# Shaping a minibinder for an algal cyclin domain

The target is a cyclin N-terminal domain-containing protein from Emiliania huxleyi, and the binder has 84 residues.

Target sequence: MSQRPPADYLERRQPHIQPKSREFLVDYLTETHAELRLHAESLFVTVFLLDSYLDRHEPVEARKLELVGITAMFLAAKYEE

Starting design: MFLLNLFFRRYGGRDSAFNRRVFNQIRRRIRRYIRRLEEEEGGSEEEAFELVEETFEEAMDIYDELRDEIRDYVRRNRLRRRRR

Backbone model:
């Protein structure tokens, strides 16, 4: 079945990132997605890739979180356009 | 310095007006992120670019590993939604 990251992955894998920080990032990505007029699937892929990155990656500093989100959106747009 | 522009030529969109427009907008957001990092952290443009490149490579590896699952998810949603 699906390899979705568990709902609690942030607490387990990313001690420097609070859930609120992820909420802010997802809101930012949602607004950016609307501004760019991307297909709805791109936003889903963006968030999926963001969570997968954070679930698999060594602890990242909060400053890198925004970059991860933007990078995920770039890749989602590149492959899902 | 031309590092960010060279980066987007290598990893940027294909030959379509849509992809060029979208990737130019994303490039602007990454450039803004780099400037903020330089201003707040005191780092060099080269250090910020290395972070961007590293993040892209890591995310691409994860995307490739999960490509089939992503593709299946997108197929189920795109075909049901766009073909009205």
């Amino acid at each position: 079945m699906s390899q979705r990251p568990p709902a609690d992955y942030l607490e387990r894998r990313q001690p420097h990132i609070q859930p609120k920080s992820r909420e802010f990032l997802v809101d930012y990505l949602t607004e950016t997605h609307a501004e760019l007029r991307l297909h709805a699937e791109s936003l889903f892929v963006t968030v999926f890739l963001l969570d997968s990155y954070l679930d698999r990656h060594e602890p990242v500093e909060a400053r890198k979180l925004e970059l991860v989100g933007i990078t995920a959106m770039f890749l989602a747009a590149k492959y899902e356009e | 310095m031309f590092l960010l522009n060279l980066f987007f030529r290598r990893y940027g969109g294909r030959d379509s007006a849509f992809n060029r427009r979208v990737f130019n907008q994303i490039r602007r957001r990454i450039r803004r992120y780099i400037r903020r990092l330089e201003e707040e952290e005191g780092g060099s443009e080269e250090e910020a670019f290395e972070l961007v490149e590293e993040t892209f490579e890591e995310a691409m590896d994860i995307y490739d590993e999960l490509r089939d699952e992503i593709r299946d998810y997108v197929r189920r949603n795109r075909l049901r939604r766009r073909r009205r």

Every structure and binding effect here is a computer prediction, not a measurement.

The starting design engages the target with three helices. The first sets Phe8 and Tyr11 against target Phe74. The second runs from target Leu38 and Glu81, past Phe74, to Arg63. The third covers target Leu67, Thr71 and Leu75, then continues toward Phe48 and Phe44. Salt bridges border this largely hydrophobic surface.

Each candidate is made from, and compared with, the best design so far, called the incumbent. Substitutions always refer to the binder.

## Candidate 1

What do Asp64→Glu in helix 3 and Arg80→Leu in the tail accomplish?

Result: The ranking is about the same, so the starting design stays. The longer Glu64 only grazes target Tyr79, and neither residue at position 80 makes a lasting contact.

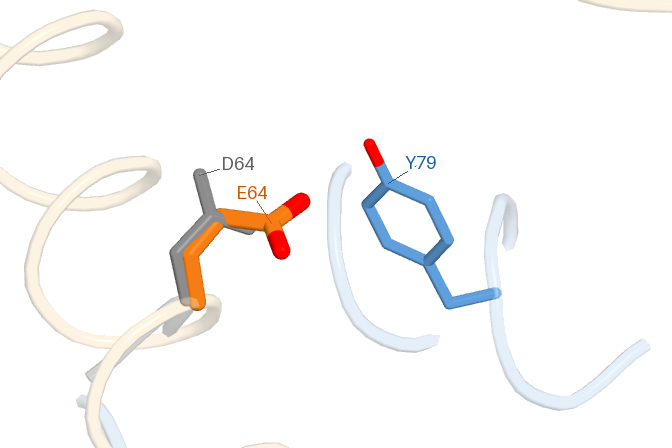
Asp64→Glu near target Tyr79, with the old side chain gray, the new one orange and target residues blue. Here and below, any dashes link polar atoms that lie close in one sampled model; the text goes by what most predictions agree on, which may be fewer bonds.

## Candidate 2

How does the design take Glu41→Lys in a loop, with Ala59→Gly and Glu69→Gln in helix 3?

Result: It ranks about level, and nothing is kept. A salt bridge to target Arg63 becomes a meeting of like charges, while Gln69 leaves target Ser2. Perhaps water screens the repulsion at this loop.

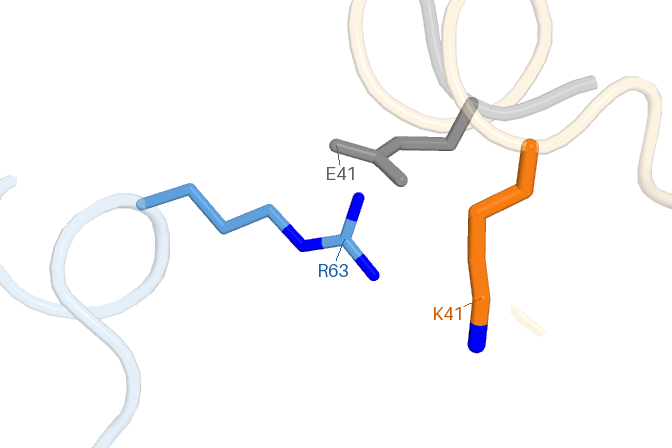
Glu41→Lys beside target Arg63.

## Candidate 3

What follows from Tyr33→Asn in helix 2?

Result: The candidate ranks higher and becomes the incumbent. Tyrosine hydrogen-bonded to the backbone of target Arg63; asparagine bonds to target Glu66 instead and still rests against Leu67. Binder Phe7 and Ile30 gain contact with target Phe74, and Ile34 with Leu67, although Phe18 and Phe23 lose some packing. The smaller side chain may let the helices settle more snugly.

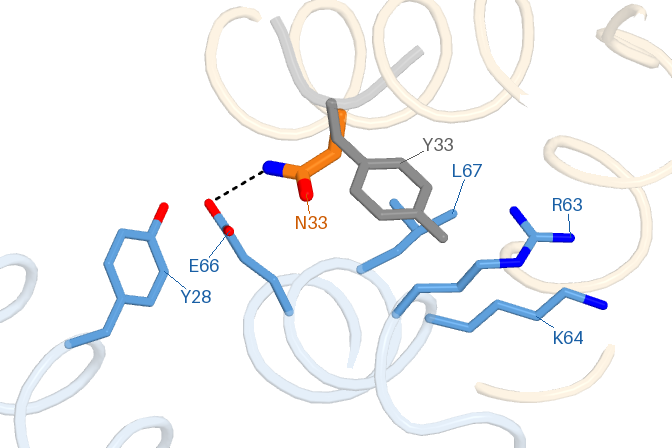
Tyr33→Asn among target Arg63, Glu66 and Leu67.

## Candidate 4

What happens with Phe18→Arg and Asn19→Met, early in helix 2?

Result: This pair ranks higher, and both carry forward. Phenylalanine merely leaned on target Glu81, whereas arginine forms a salt bridge with it and hydrogen-bonds to the backbone of target Arg37. Met19 lies against Glu81, which asparagine hardly reached. A positive charge plausibly suits this acidic spot, but the two substitutions share the credit.

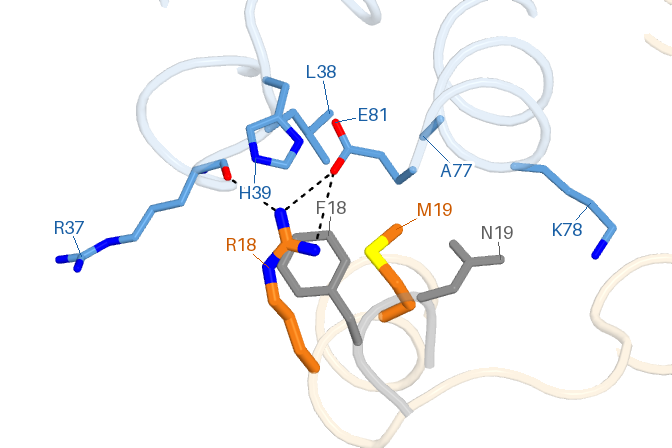
Phe18→Arg and Asn19→Met near target Arg37 and Glu81.

## Candidate 5

Where do Val22→Ile in helix 2, Val74→Met in helix 3 and Arg80→Tyr in the tail lead?

Result: They lead to a higher rank and a new incumbent carrying all three. Ile22 keeps target Leu38 but leaves Leu36. Met74 keeps target Glu41 and trades Phe44 for Val45, while Tyr80 finds no steady partner. Larger hydrophobic side chains might fill space better, but the contacts do not explain the gain.

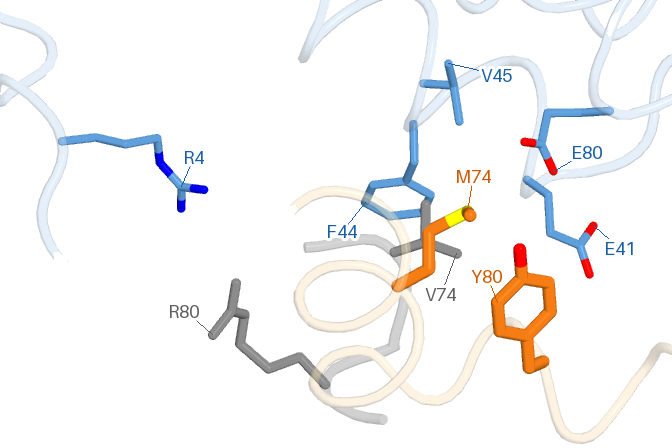
Val74→Met and Arg80→Tyr, with target Glu41, Phe44 and Val45.

## Candidate 6

Do Glu54→Gln and Arg71→His, both in helix 3, move the ranking?

Result: Hardly, so the incumbent stays. Gln54 preserves the hydrogen bond to target His57 and removes a like charge near target Glu58. His71 replaces a salt bridge to target Glu80 with a hydrogen bond. The effects may be small or may cancel.

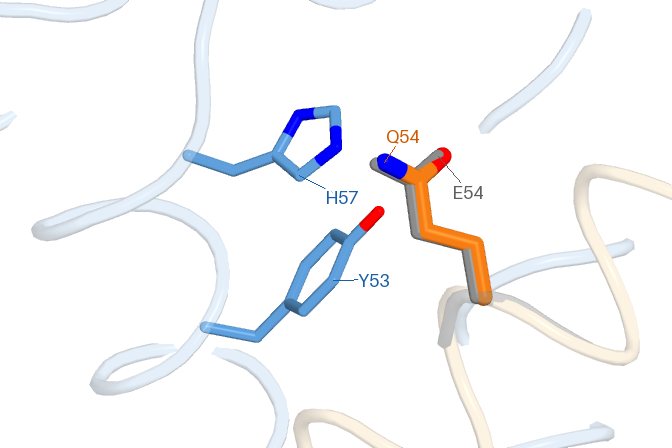
Glu54→Gln beside target Tyr53 and His57.

## Candidate 7

What comes of Phe8→Tyr in helix 1 together with Arg71→Tyr?

Result: The design ranks lower and is set aside. Tyr8 loses phenylalanine's contact with target Phe74, and binder Tyr11 lets go of target Phe74 and Lys78. Tyr71 hydrogen-bonds to target Glu80 in place of the salt bridge. Because histidine was tolerated there, a loosened helix 1 is the likelier cause, though this is not isolated.

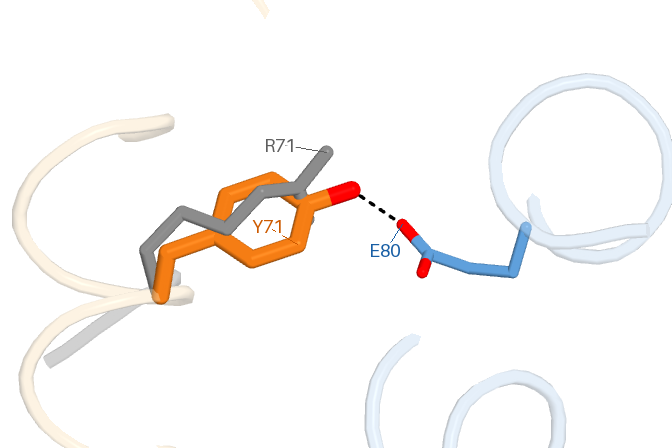
Arg71→Tyr beside target Glu80.

## Candidate 8

How about Arg18→Lys, Tyr63→Pro in helix 3 and Arg83→Lys in the tail?

Result: This one ranks far lower and is dropped. No reliable placement on the target emerges. Binder Tyr63 had touched target Val45 and Tyr79 and hydrogen-bonded to Glu80. Proline removes that ring and tends to break helices, making it the main suspect, although altering Arg18 may contribute.

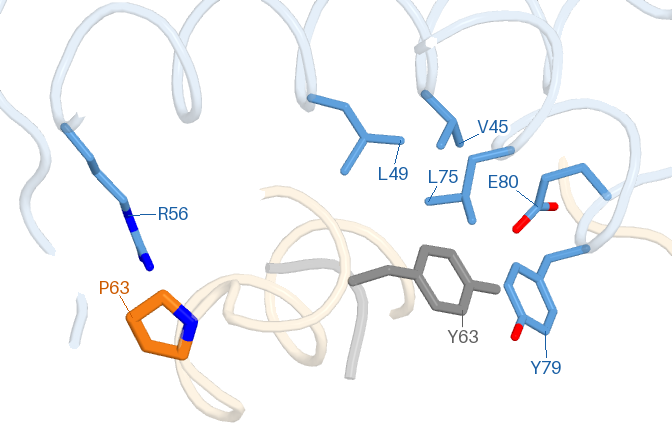
Tyr63→Pro laid onto the earlier design's pose, near target Val45, Tyr79 and Glu80.

## Candidate 9

What does reversing a charge in helix 2, Arg36→Glu, do?

Result: The rank holds roughly steady, and Arg36 stays. Glutamate gives up a hydrogen bond to the backbone of target Arg63 and sits near the equally negative Glu66, which loses its bond to binder Asn33. These polar contacts apparently count for little.

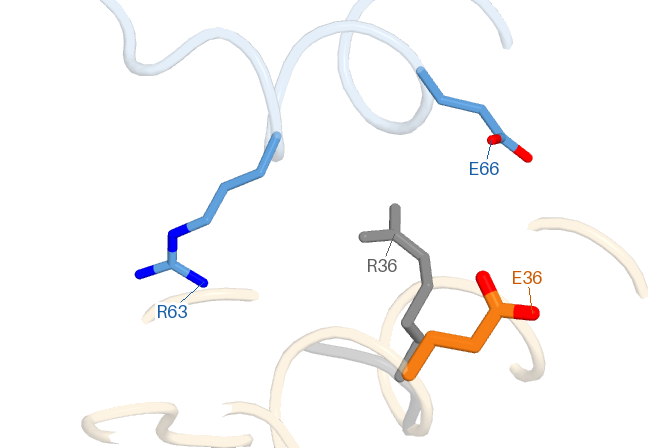
Arg36→Glu near target Arg63 and Glu66.

## Candidate 10

What is the effect of Arg18→Met with Phe56→Leu in helix 3?

Result: The pair ranks far lower and is discarded. Methionine loses both the salt bridge to target Glu81 and the bond to the Arg37 backbone. Leu56 still touches target Thr71, Phe74 and Leu75, but with less bulk than the ring, and binder Phe7 slips off target Phe74. Either substitution could be responsible.

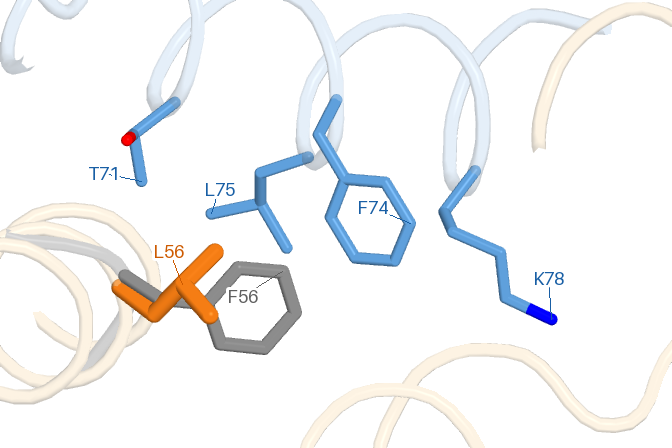
Phe56→Leu against target Thr71, Phe74 and Leu75.

## Candidate 11

How does Tyr11→Leu in helix 1 fare?

Result: It ranks far lower, so tyrosine stays. Leucine still touches target Phe74, but the hydrogen bond from this position's backbone to target Lys78 disappears, as does binder Phe7's contact with Phe74. Since that bond does not use the tyrosine hydroxyl, the ring probably helps by holding helix 1 in position.

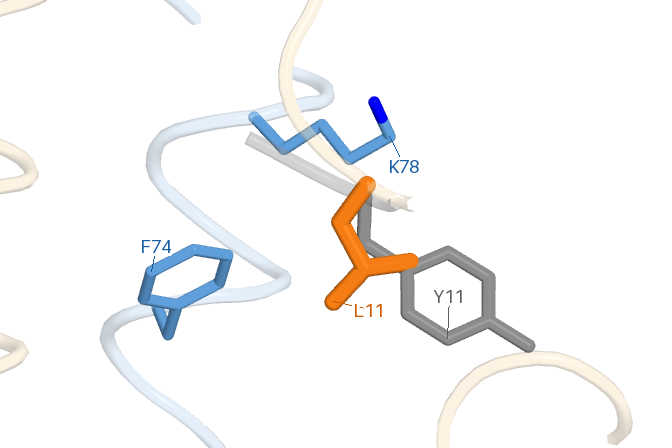
Tyr11→Leu beside target Phe74 and Lys78.

## Candidate 12

What do Arg29→His and Leu37→Gln in helix 2, plus Thr55→Met in helix 3, bring?

Result: A lower rank follows, and none is kept. His29 exchanges a salt bridge to target Glu35 for a hydrogen bond to Tyr28. Gln37 bonds to target Arg63 but abandons leucine's packing against Arg63, Lys64 and Leu67. Met55 reaches target Ala72 while losing a hydrogen bond to Tyr53. The new contacts seem not to repay the losses.

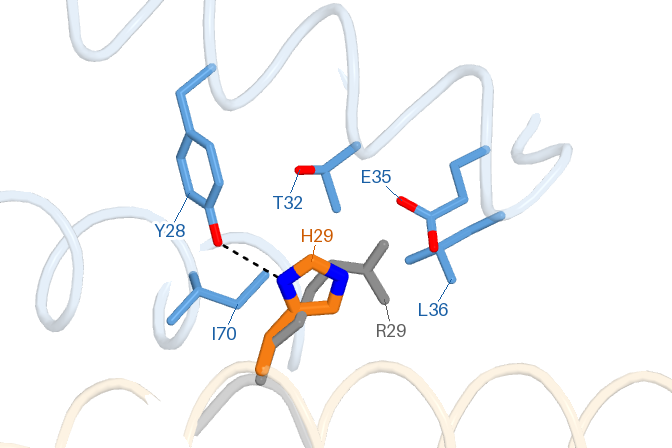
Arg29→His near target Tyr28, Thr32 and Glu35.

## Candidate 13

Does Arg83→Leu in the tail matter?

Result: The ranking is essentially unchanged, and so is the incumbent. Neither side chain holds on to the target, which probably explains the indifference.

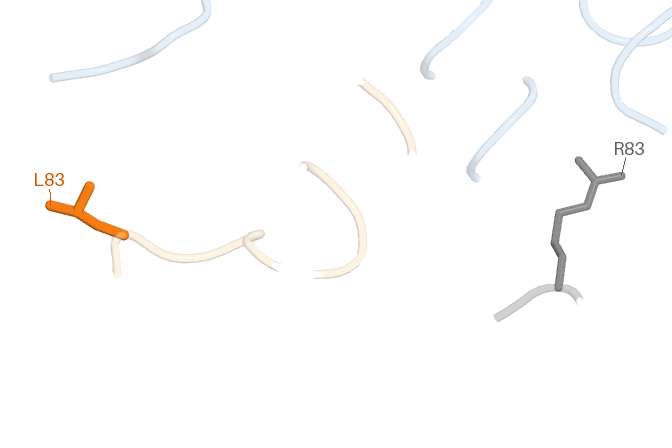
Arg83→Leu, the old binder laid onto the new pose, with no target residue close enough to draw.

## Candidate 14

What happens with Phe8→Trp, Ile26→Lys in helix 2 and Tyr80→Trp?

Result: The candidate ranks far lower and is rejected. Its position on the target cannot be predicted with confidence. Ile26 had nestled against target Leu36 and Phe74, where lysine would likely bury a charge. Tryptophan at position 8 might also crowd target Phe74, so the blame is uncertain.

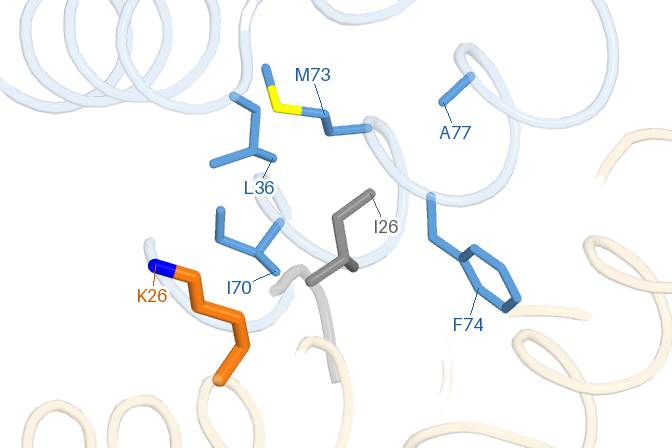
Ile26→Lys laid onto the earlier design's pose, near target Leu36 and Phe74.

## Candidate 15

How do Asn33→Leu, Arg76→Lys in helix 3 and Tyr80→Leu compare?

Result: They rank about even with the incumbent, which remains. Leu33 loses the hydrogen bond to target Glu66, still touches Glu66 and Leu67, and adds Ile70. Positions 76 and 80 make no lasting contact. Being smaller than tyrosine may therefore matter more at position 33 than being polar.

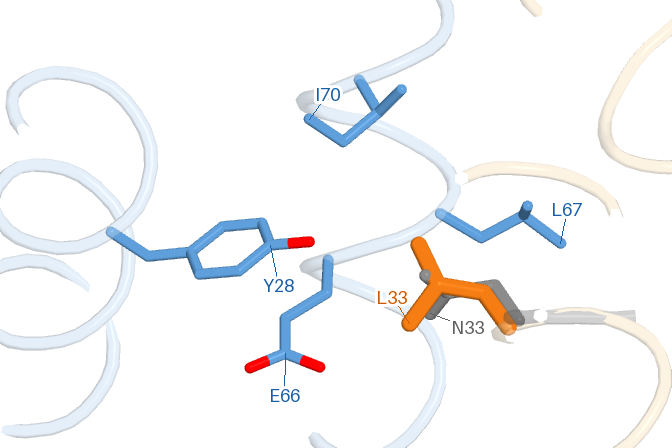
Asn33→Leu among target Glu66, Leu67 and Ile70.

## Candidate 16

What about Glu40→Asp in a loop, with Tyr80→Leu and Arg83→Glu?

Result: No real change in rank appears, and none is adopted. The shorter aspartate keeps the salt bridge to target Arg63. Leu80 only brushes target Glu41, and position 83 remains free.

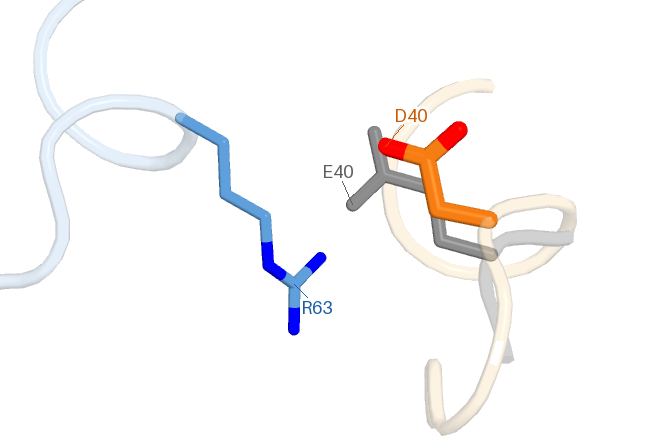
Glu40→Asp beside target Arg63.

## Candidate 17

What does Arg71→Lys do?

Result: It ranks about the same, leaving arginine in place. Lysine preserves the salt bridge to target Glu80, so either positive side chain seems to serve.

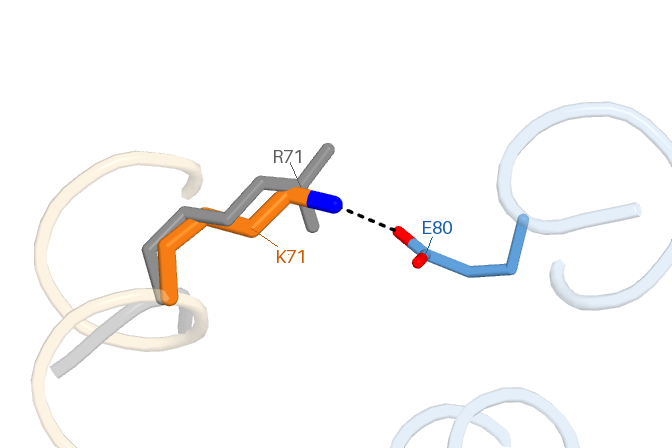
Arg71→Lys beside target Glu80.

## What this target wants

The best design is candidate 5, carrying Tyr33→Asn, Phe18→Arg, Asn19→Met, Val22→Ile, Val74→Met and Arg80→Tyr. It ranks far higher than the start, and its predicted interface is confident.

Final design: MFLLNLFFRRYGGRDSARMRRIFNQIRRRIRRNIRRLEEEEGGSEEEAFELVEETFEEAMDIYDELRDEIRDYMRRNRLYRRRR

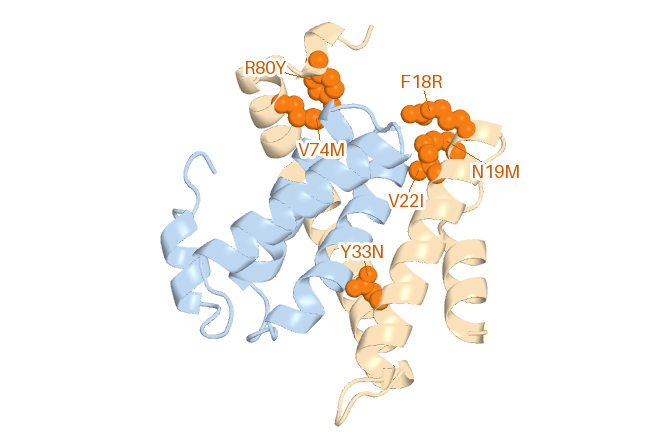
The final complex, target pale blue and binder pale orange, with side chains that differ from the start as orange spheres.

The predictions favor a hydrophobic cluster around target Phe74, supplied by binder Phe7, Phe8, Tyr11, Phe23, Ile26 and Phe56. The clearest single case is position 11, where tyrosine far outranks leucine. Binder Ile30, Ile34 and Leu37 cover target Leu67, with a modest side chain such as asparagine or leucine at position 33. Along helix 3, Tyr63 and Met74 meet target Val45.

Among polar contacts, the predictions favor Arg18 facing target Glu81, with Met19 alongside, and retaining Arg29 near target Glu35, though neither was tested alone. Positions 36, 40, 41 and 83 appear tolerant, and position 71 accepts arginine, lysine or histidine.

They argue against shrinking the ring at position 11. Less directly, because the substitutions came in groups, they disfavor replacing Phe8 or Phe56, a charge at position 26, a polar residue at 37 and proline within helix 3.